# Mutating a minibinder against endoribonuclease YbeY

The target is endoribonuclease YbeY from the Patescibacteria group: MVDVINNSHRPAPRAWPVSCRNMAHQAMKVLKIGKYDIAVTLVEPAAIKKLNKRYRKHNQVTDVLSFTYDLNKKYLNGEIIICLSQAKTQSLRRQHSLLTELQILTAHGLIHLGGYDHMIAGERRQMRVLEKKVLGKTVAEHLD

The starting design is a 64-residue minibinder: QNRFELIMIALIQRQVFASQGLDPGIDLTEADLEAMSEAELKATLRRFRRRRREYGDYYQRRRR

Here is the predicted structure of the unmutated complex.
Amino acid sequence: MVDVINNSHRPAPRAWPVSCRNMAHQAMKVLKIGKYDIAVTLVEPAAIKKLNKRYRKHNQVTDVLSFTYDLNKKYLNGEIIICLSQAKTQSLRRQHSLLTELQILTAHGLIHLGGYDHMIAGERRQMRVLEKKVLGKTVAEHLD
Amino acid sequence: QNRFELIMIALIQRQVFASQGLDPGIDLTEADLEAMSEAELKATLRRFRRRRREYGDYYQRRRR
């Protein structure tokens, strides 16, 4: 099950909810997890801007946050939170659509929920391979 | 995951509950969450997720 929640003041791309469900399905296939319960939430929070300002010395510009509630061989329960305004900024910098950026961030978050850590060098390369499988050929062209 | 990320996720969840008019089952202030240990934050996030699933099941039945 995938819950897609727009908790921002801006409309999400119309294809976003279906894209999240499709990507979650692909990610769970690639991760070999049979059952899942995932929330993907878009936020546009003044409070997050305040928190980024307070903790800026940690050098965190947050465009995606995730938390794995449960993970085992059969089940993944987790949440992905994407800052819509940051995703828009990144999409302009990377010269692709907001939908494409949201897809990239969601695929990244899904692989992270599966227990991968991009800060570990061998896992970073493996994560990119898995992300390309989740995104599909067309969208994966925008990763590089 | 570091403690800063857990605090941010918890504050976001608190805001999501409020914006949707949903009861999180516990009244935690911003200061309460910022004072929590990593273990306490993880427990709080699991409690929020369980509570949100309870609402999700309820709304799914009514929407169908």
């Amino acid at each position: 099950m995938v819950d897609v929640i727009n908790n921002s003041h801006r409309p999400a791309p119309r294809a976003w909810p279906v894209s999240c469900r499709n990507m979650a399905h692909q990610a769970m296939k690639v991760l070999k997890i049979g059952k899942y319960d995932i929330a993907v939430t878009l936020v546009e929070p003044a409070a997050i801007k305040k928190l980024n300002k307070r903790y800026r010395k940690h050098n965190q510009v947050t465009d995606v946050l995730s938390f794995t509630y449960d993970l085992n061989k059969k089940y993944l329960n987790g949440e992905i939170i994407i800052c819509l305004s940051q995703a828009k900024t990144q999409s302009l910098r990377r010269q692709h659509s907001l939908l494409t950026e949201l897809q990239i961030l969601t695929a990244h978050g899904l692989i992270h929920l599966g227990g991968y850590d991009h800060m570990i060098a061998g896992e970073r390369r493996q994560m990119r391979v898995l992300e390309k499988k989740v995104l599909g050929k067309t969208v994966a062209e925008h990763l590089d | 995951q570091n403690r800063f990320e857990l605090i941010m996720i918890a504050l976001i969840q608190r805001q999501v509950f409020a914006s949707q008019g949903l009861d999180p089952g516990i009244d935690l202030t911003e200061a309460d969450l910022e004072a929590m240990s990593e273990a306490e934050l993880k427990a709080t996030l699991r409690r929020f997720r369980r509570r949100r699933r309870e609402y999700g099941d309820y709304y799914q039945r009514r929407r169908r």

The binder's first helix lies against a largely hydrophobic target surface that includes Ile48, Leu51, Tyr55, Phe67 and Ile81. Its third helix brings arginines to the target's strand residues Asp37 and Glu79, while its second reaches the target's Arg54. All structures and binding outcomes here are computed predictions, not measurements.

Each mutant is made from the best design so far, called the parent sequence.

## Met8→Phe

Relative to the parent sequence, Met8→Phe leaves the predicted association about the same. Both side chains reach from the first helix to the target's Ile48, Leu51 and Leu65. The binder shifts, but the aromatic ring offers no evident advantage, so methionine stays.

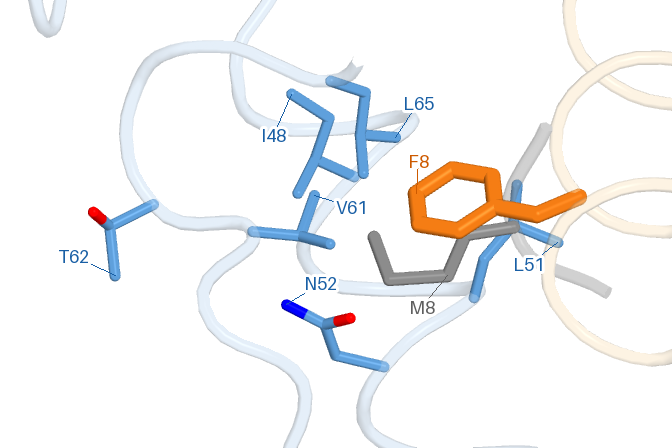
Met8→Phe, with the old side chain gray, the new one orange, and target residues including Ile48, Leu51 and Leu65 blue. Only one of the repeated predictions is pictured each time, with dashes for its possible hydrogen bonds; only those that persist from model to model count as bonds in the text.

## Arg62→Pro

Applied to the parent sequence, Arg62→Pro favors predicted binding. Neither residue at this tail position holds a steady target contact, so local contacts don't explain the gain. The binder repositions, bringing its Met8 against the target's Asn52 and Tyr55. Proline may help by restricting the tail's backbone, and it is carried forward.

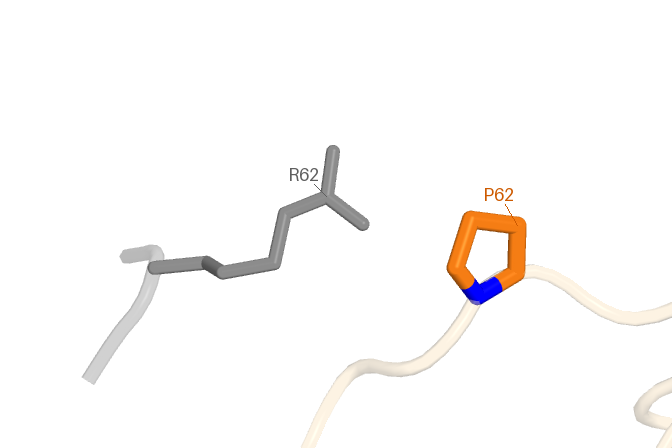
Arg62→Pro, with the old binder overlaid on the new pose and no target residue near enough to draw.

## Glu30→Tyr and Arg49→Pro

Taken on its own, the pairing of Glu30→Tyr and Arg49→Pro appears to strongly disfavor modelled binding. The mutant cannot be placed reliably on the target. In the parent sequence, Glu30 forms a salt bridge with the target's Arg54, and Arg49 with its Asp37 and Glu79. Both binder charges disappear, and proline may also disrupt the third helix, but the effects can't be separated.

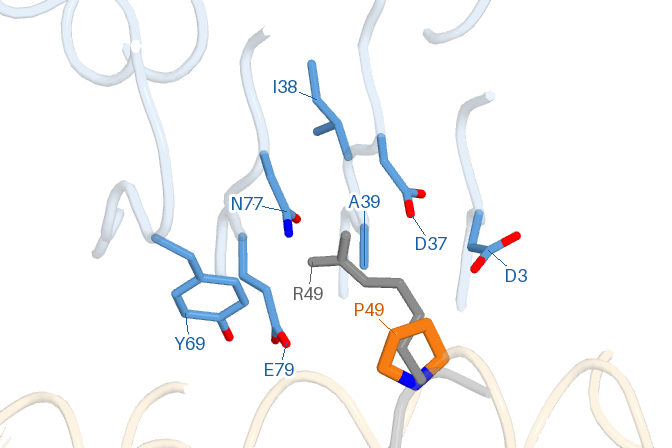
Arg49→Pro, overlaid on the earlier pose beside target residues including Asp37, Asn77 and Glu79.

## Phe4→Asp

Think of Phe4→Asp as a neutral mutation for predicted binding. Phenylalanine in the first helix rests against the target's Tyr55, and aspartate does too. The ring seems dispensable, but without a gain the parent sequence stands.

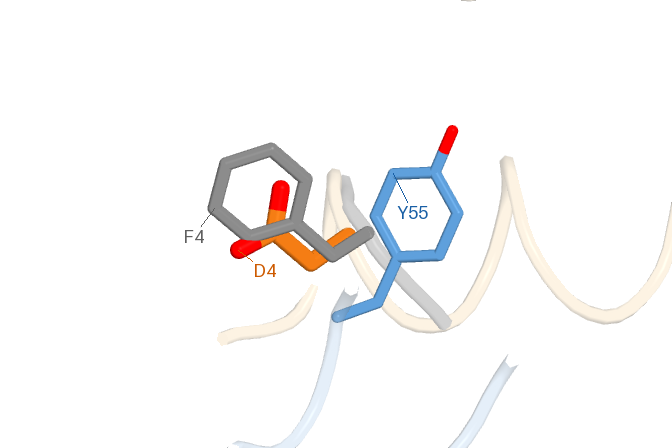
Phe4→Asp beside the target's Tyr55.

## Ile12→Tyr, Glu34→Asp and Arg49→His

The mutant with Ile12→Tyr, Glu34→Asp and Arg49→His may well bind far less tightly than the parent sequence, according to the prediction. No reliable bound arrangement emerges. Previously, Ile12 sat against the target's Leu51 and Ile81, Glu34 engaged its Arg54 and Tyr55, and Arg49 paired with its Asp37 and Glu79. Added bulk, shorter reach and lost charge could each contribute.

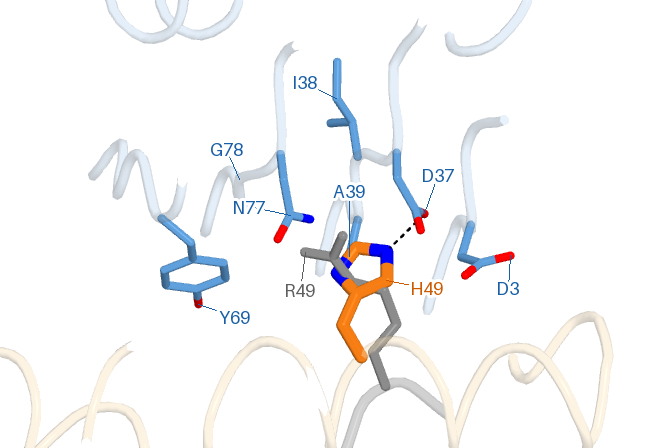
Arg49→His near the target's Asp37, Tyr69, Asn77 and Gly78.

## Arg63→Tyr

The predicted interaction between the target and the Arg63→Tyr mutant suffers. In the parent sequence, this tail arginine lies along the target's Asn7, Ser8 and His9, hydrogen bonding to the histidine. Tyrosine makes no lasting contact, which suggests the tail loses an anchor.

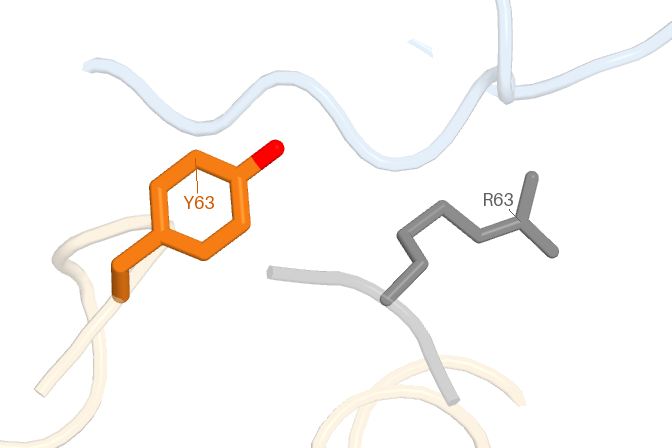
Arg63→Tyr, with the old binder overlaid on the new pose and no target residue within drawing range.

## Arg49→Asn

Relative to the parent sequence, Arg49→Asn weakens the predicted association. Arginine forms salt bridges with the target's Asp37 and Glu79, and hydrogen bonds to its Asn77 and the backbone of Asp37 and Gly78. Asparagine only grazes this patch, probably because it lacks both the length and the charge.

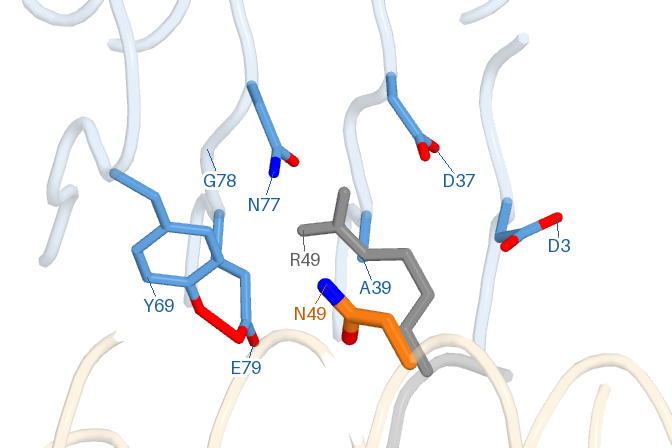
Arg49→Asn among the target's Asp37, Asn77, Gly78 and Glu79.

## Phe4→Ala

Applied to the parent sequence, Phe4→Ala is predicted to be binding-neutral. Alanine gives up nearly all contact with the target's Tyr55. Together with the aspartate result, this suggests the binder's position 4 contributes little. Phenylalanine remains.

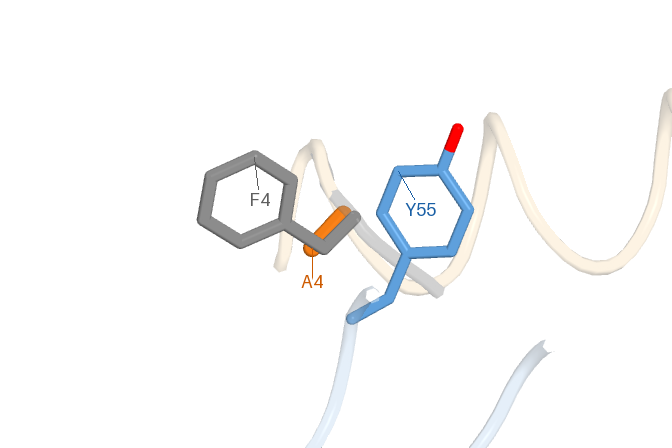
Phe4→Ala next to the target's Tyr55.

## Gln1→Thr, Glu34→Trp and Gln60→Met

Taken as a set, Gln1→Thr, Glu34→Trp and Gln60→Met appear to disfavor modelled binding. Threonine keeps a hydrogen bond to the target's Thr68 backbone, and methionine makes firmer contact with its Ala12. Tryptophan leans on the target's Arg54 but gives up glutamate's salt bridge there and its hydrogen bond to Tyr55. That loss is a plausible cause, though no mutant isolates it.

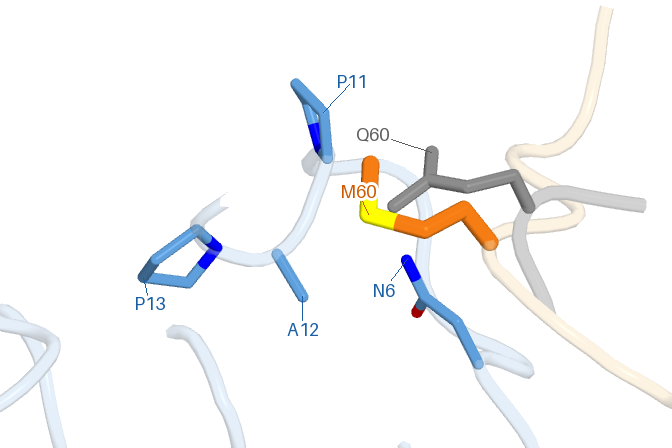
Gln60→Met beside the target's Asn6, Pro11, Ala12 and Pro13.

## Arg46→Ala, Arg49→Asn and Tyr58→His

Think of Arg46→Ala, Arg49→Asn and Tyr58→His as a downgrade to predicted binding. Alanine loses a salt bridge to the target's Asp70, and histidine loses tyrosine's faint contact with its Val4 and Ile5. In the shifted pose, asparagine reaches the target's Tyr69 and Asn77 but cannot replace arginine's salt bridges. Arg49→Asn is unfavorable alone, so it may account for much of the decline.

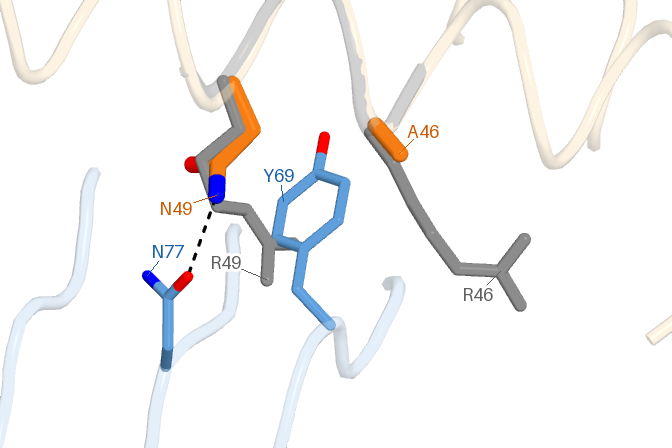
Arg49→Asn and Arg46→Ala near the target's Tyr69 and Asn77, with the old binder overlaid on the new pose.

## Glu5→Asp

Taken alone, the Glu5→Asp mutant is expected to bind about as tightly as the parent sequence. The shorter acid in the first helix still touches the target's Phe67 and forms a salt bridge with its Arg56. That pairing brings no clear benefit, so the mutant is set aside.

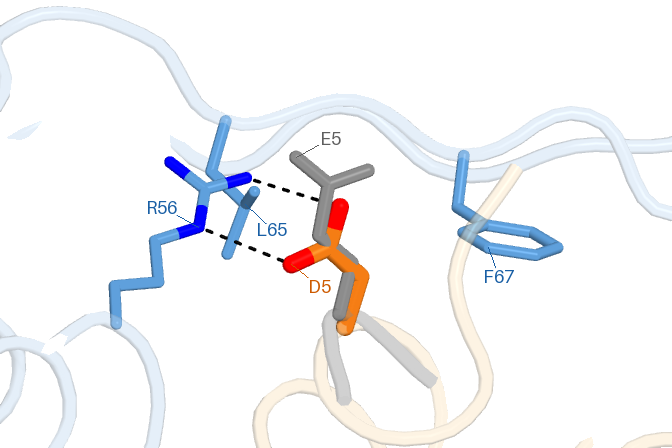
Glu5→Asp with the target's Arg56, Leu65 and Phe67.

## Arg52→Ile, Arg53→Phe and Arg63→Gln

The modelled interaction suffers with Arg52→Ile, Arg53→Phe and Arg63→Gln. Isoleucine only brushes the target's Ile5, where arginine rested. Phenylalanine retains contact with the target's Met1 but loses salt bridges to its Asp3 and Asp37, while glutamine lets go of its Asn7–His9 loop. Reduced charge pairing and a looser tail could both matter.

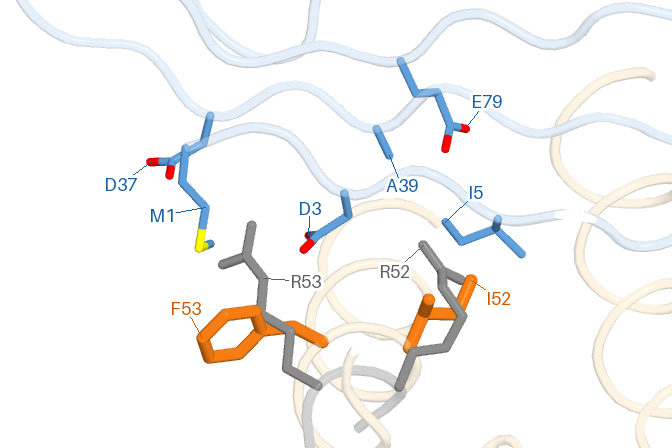
Arg53→Phe and Arg52→Ile near the target's Met1, Asp3, Ile5 and Asp37.

## Arg49→Thr

Relative to the parent sequence, Arg49→Thr weakens the computed association. Threonine scarcely reaches the target's Tyr69 and Glu79, and arginine's salt bridges and hydrogen bonds vanish. As with asparagine, a small polar group seems a poor substitute for a long, positively charged one.

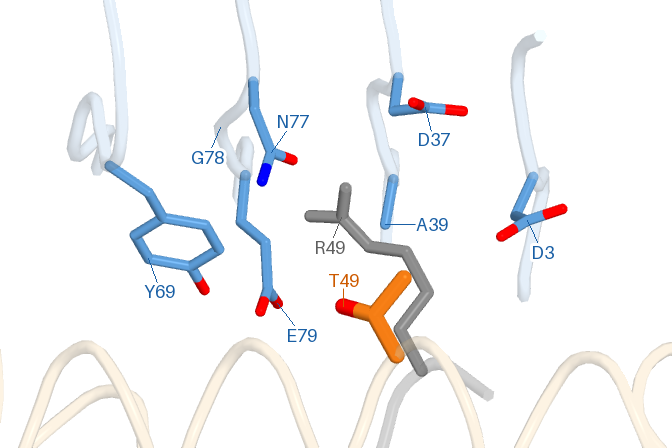
Arg49→Thr facing the target's Asp37, Tyr69, Asn77 and Glu79.

## Gln1→Met and Gln20→His

Applied to the parent sequence, Gln1→Met and Gln20→His favor predicted binding. Methionine trades a hydrogen bond to the target's Thr68 backbone for contact with its Tyr69, while staying against Phe67. Those rings plausibly suit a flexible, nonpolar side chain. Histidine, in the first helix, keeps the hydrogen bond to the target's Asn6 backbone and rests against its Asn7 instead of bonding to it. Either mutation could be responsible, and both are carried forward.

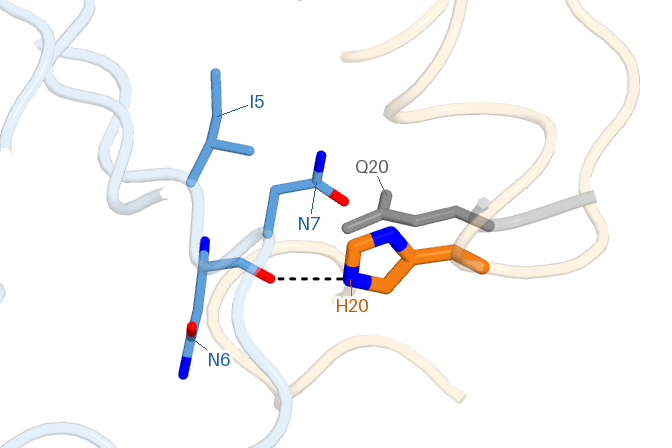
Gln20→His beside the target's Ile5, Asn6 and Asn7.

## Glu5→Asp, Leu11→Met and Tyr59→Val

Taken together, Glu5→Asp, Leu11→Met and Tyr59→Val appear to favor modelled binding. Aspartate keeps the contacts that glutamate now makes with the target's Arg56 and Phe67. The binder's position 11 switches from the target's Tyr55 to its Leu51. Valine preserves contact with the target's Ile5 and a backbone-to-backbone hydrogen bond with its Asn6, an arrangement that may suit valine's preference for extended backbones.

Glu5→Asp was neutral in an earlier parent sequence, which hints that the gain comes from the other mutations, though neither is isolated. All three are carried forward.

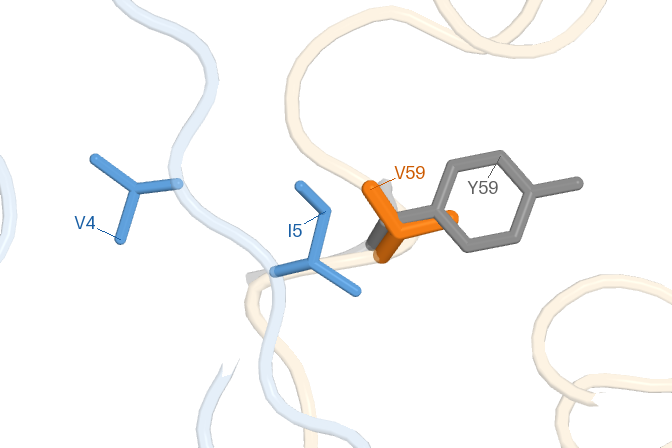
Tyr59→Val alongside the target's Val4 and Ile5.

## Met1→Gln and Met11→Lys

Think of Met1→Gln and Met11→Lys as a downgrade to predicted binding. Glutamine leaves the target's Phe67 and Tyr69, and its backbone instead hydrogen bonds to the target's Arg54. Lysine loses contact with the target's Leu51 and finds no steady partner. Removing nonpolar contacts probably hurts, though each mutation's share is unknown. Both methionines stay.

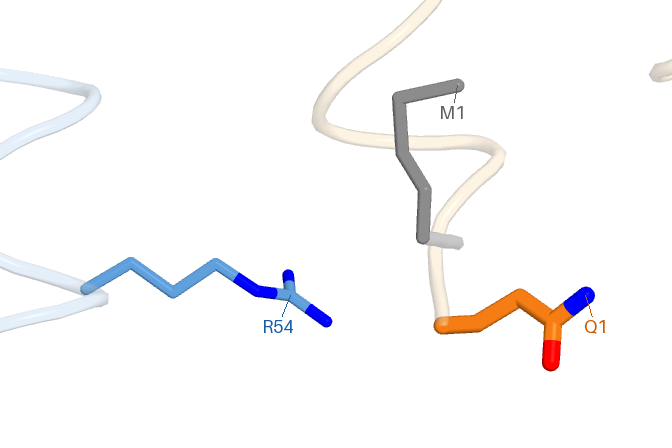
Met1→Gln near the target's Arg54, with the old binder overlaid on the new pose.

## The final design

The best design combines Gln1→Met, Glu5→Asp, Leu11→Met, Gln20→His, Tyr59→Val and Arg62→Pro: MNRFDLIMIAMIQRQVFASHGLDPGIDLTEADLEAMSEAELKATLRRFRRRRREYGDYVQRPRR

Its predicted binding is far better than the starting design's, and its interface is modelled with confidence. The binder's Pro62, initially without a steady partner, now lies against the target's His9, Arg10 and Pro11.

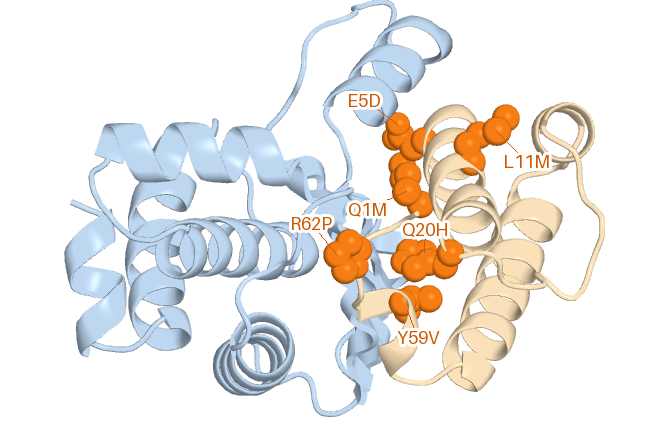
The final complex, with the target pale blue, the binder pale orange, and side chains that differ from the start as orange spheres.

## What YbeY wants from a binder

The predictions favor a largely nonpolar face along the binder's first helix. Met8, Met11 and Ile12 cover the target's Leu51, while Ile9 and the terminal Met1 meet its Phe67 and Tyr69. Polar binder residues complete this side: Gln13 hydrogen bonds to the target's Thr41 and Glu79, His20 to its Asn6 backbone, and the second helix's Glu34 engages its Arg54 and Tyr55. Binder positions 4, 5 and 8 tolerate the substitutions tried.

The clearest preference is for arginine at binder position 49, reaching the target's Asp37 and Glu79, with the binder's Arg53 adding salt bridges nearby. In the tail, the predictions favor Pro62 and Arg63 along the target's Asn7–Pro11 loop, with the binder's Val59 pairing backbones just before them.

They argue against short, neutral side chains at binder position 49 and tyrosine at 63. Less certainly, since these changes came in combinations, they also disfavor replacing the binder's Glu34, stripping other arginines from its third helix, or making its positions 1 and 11 polar.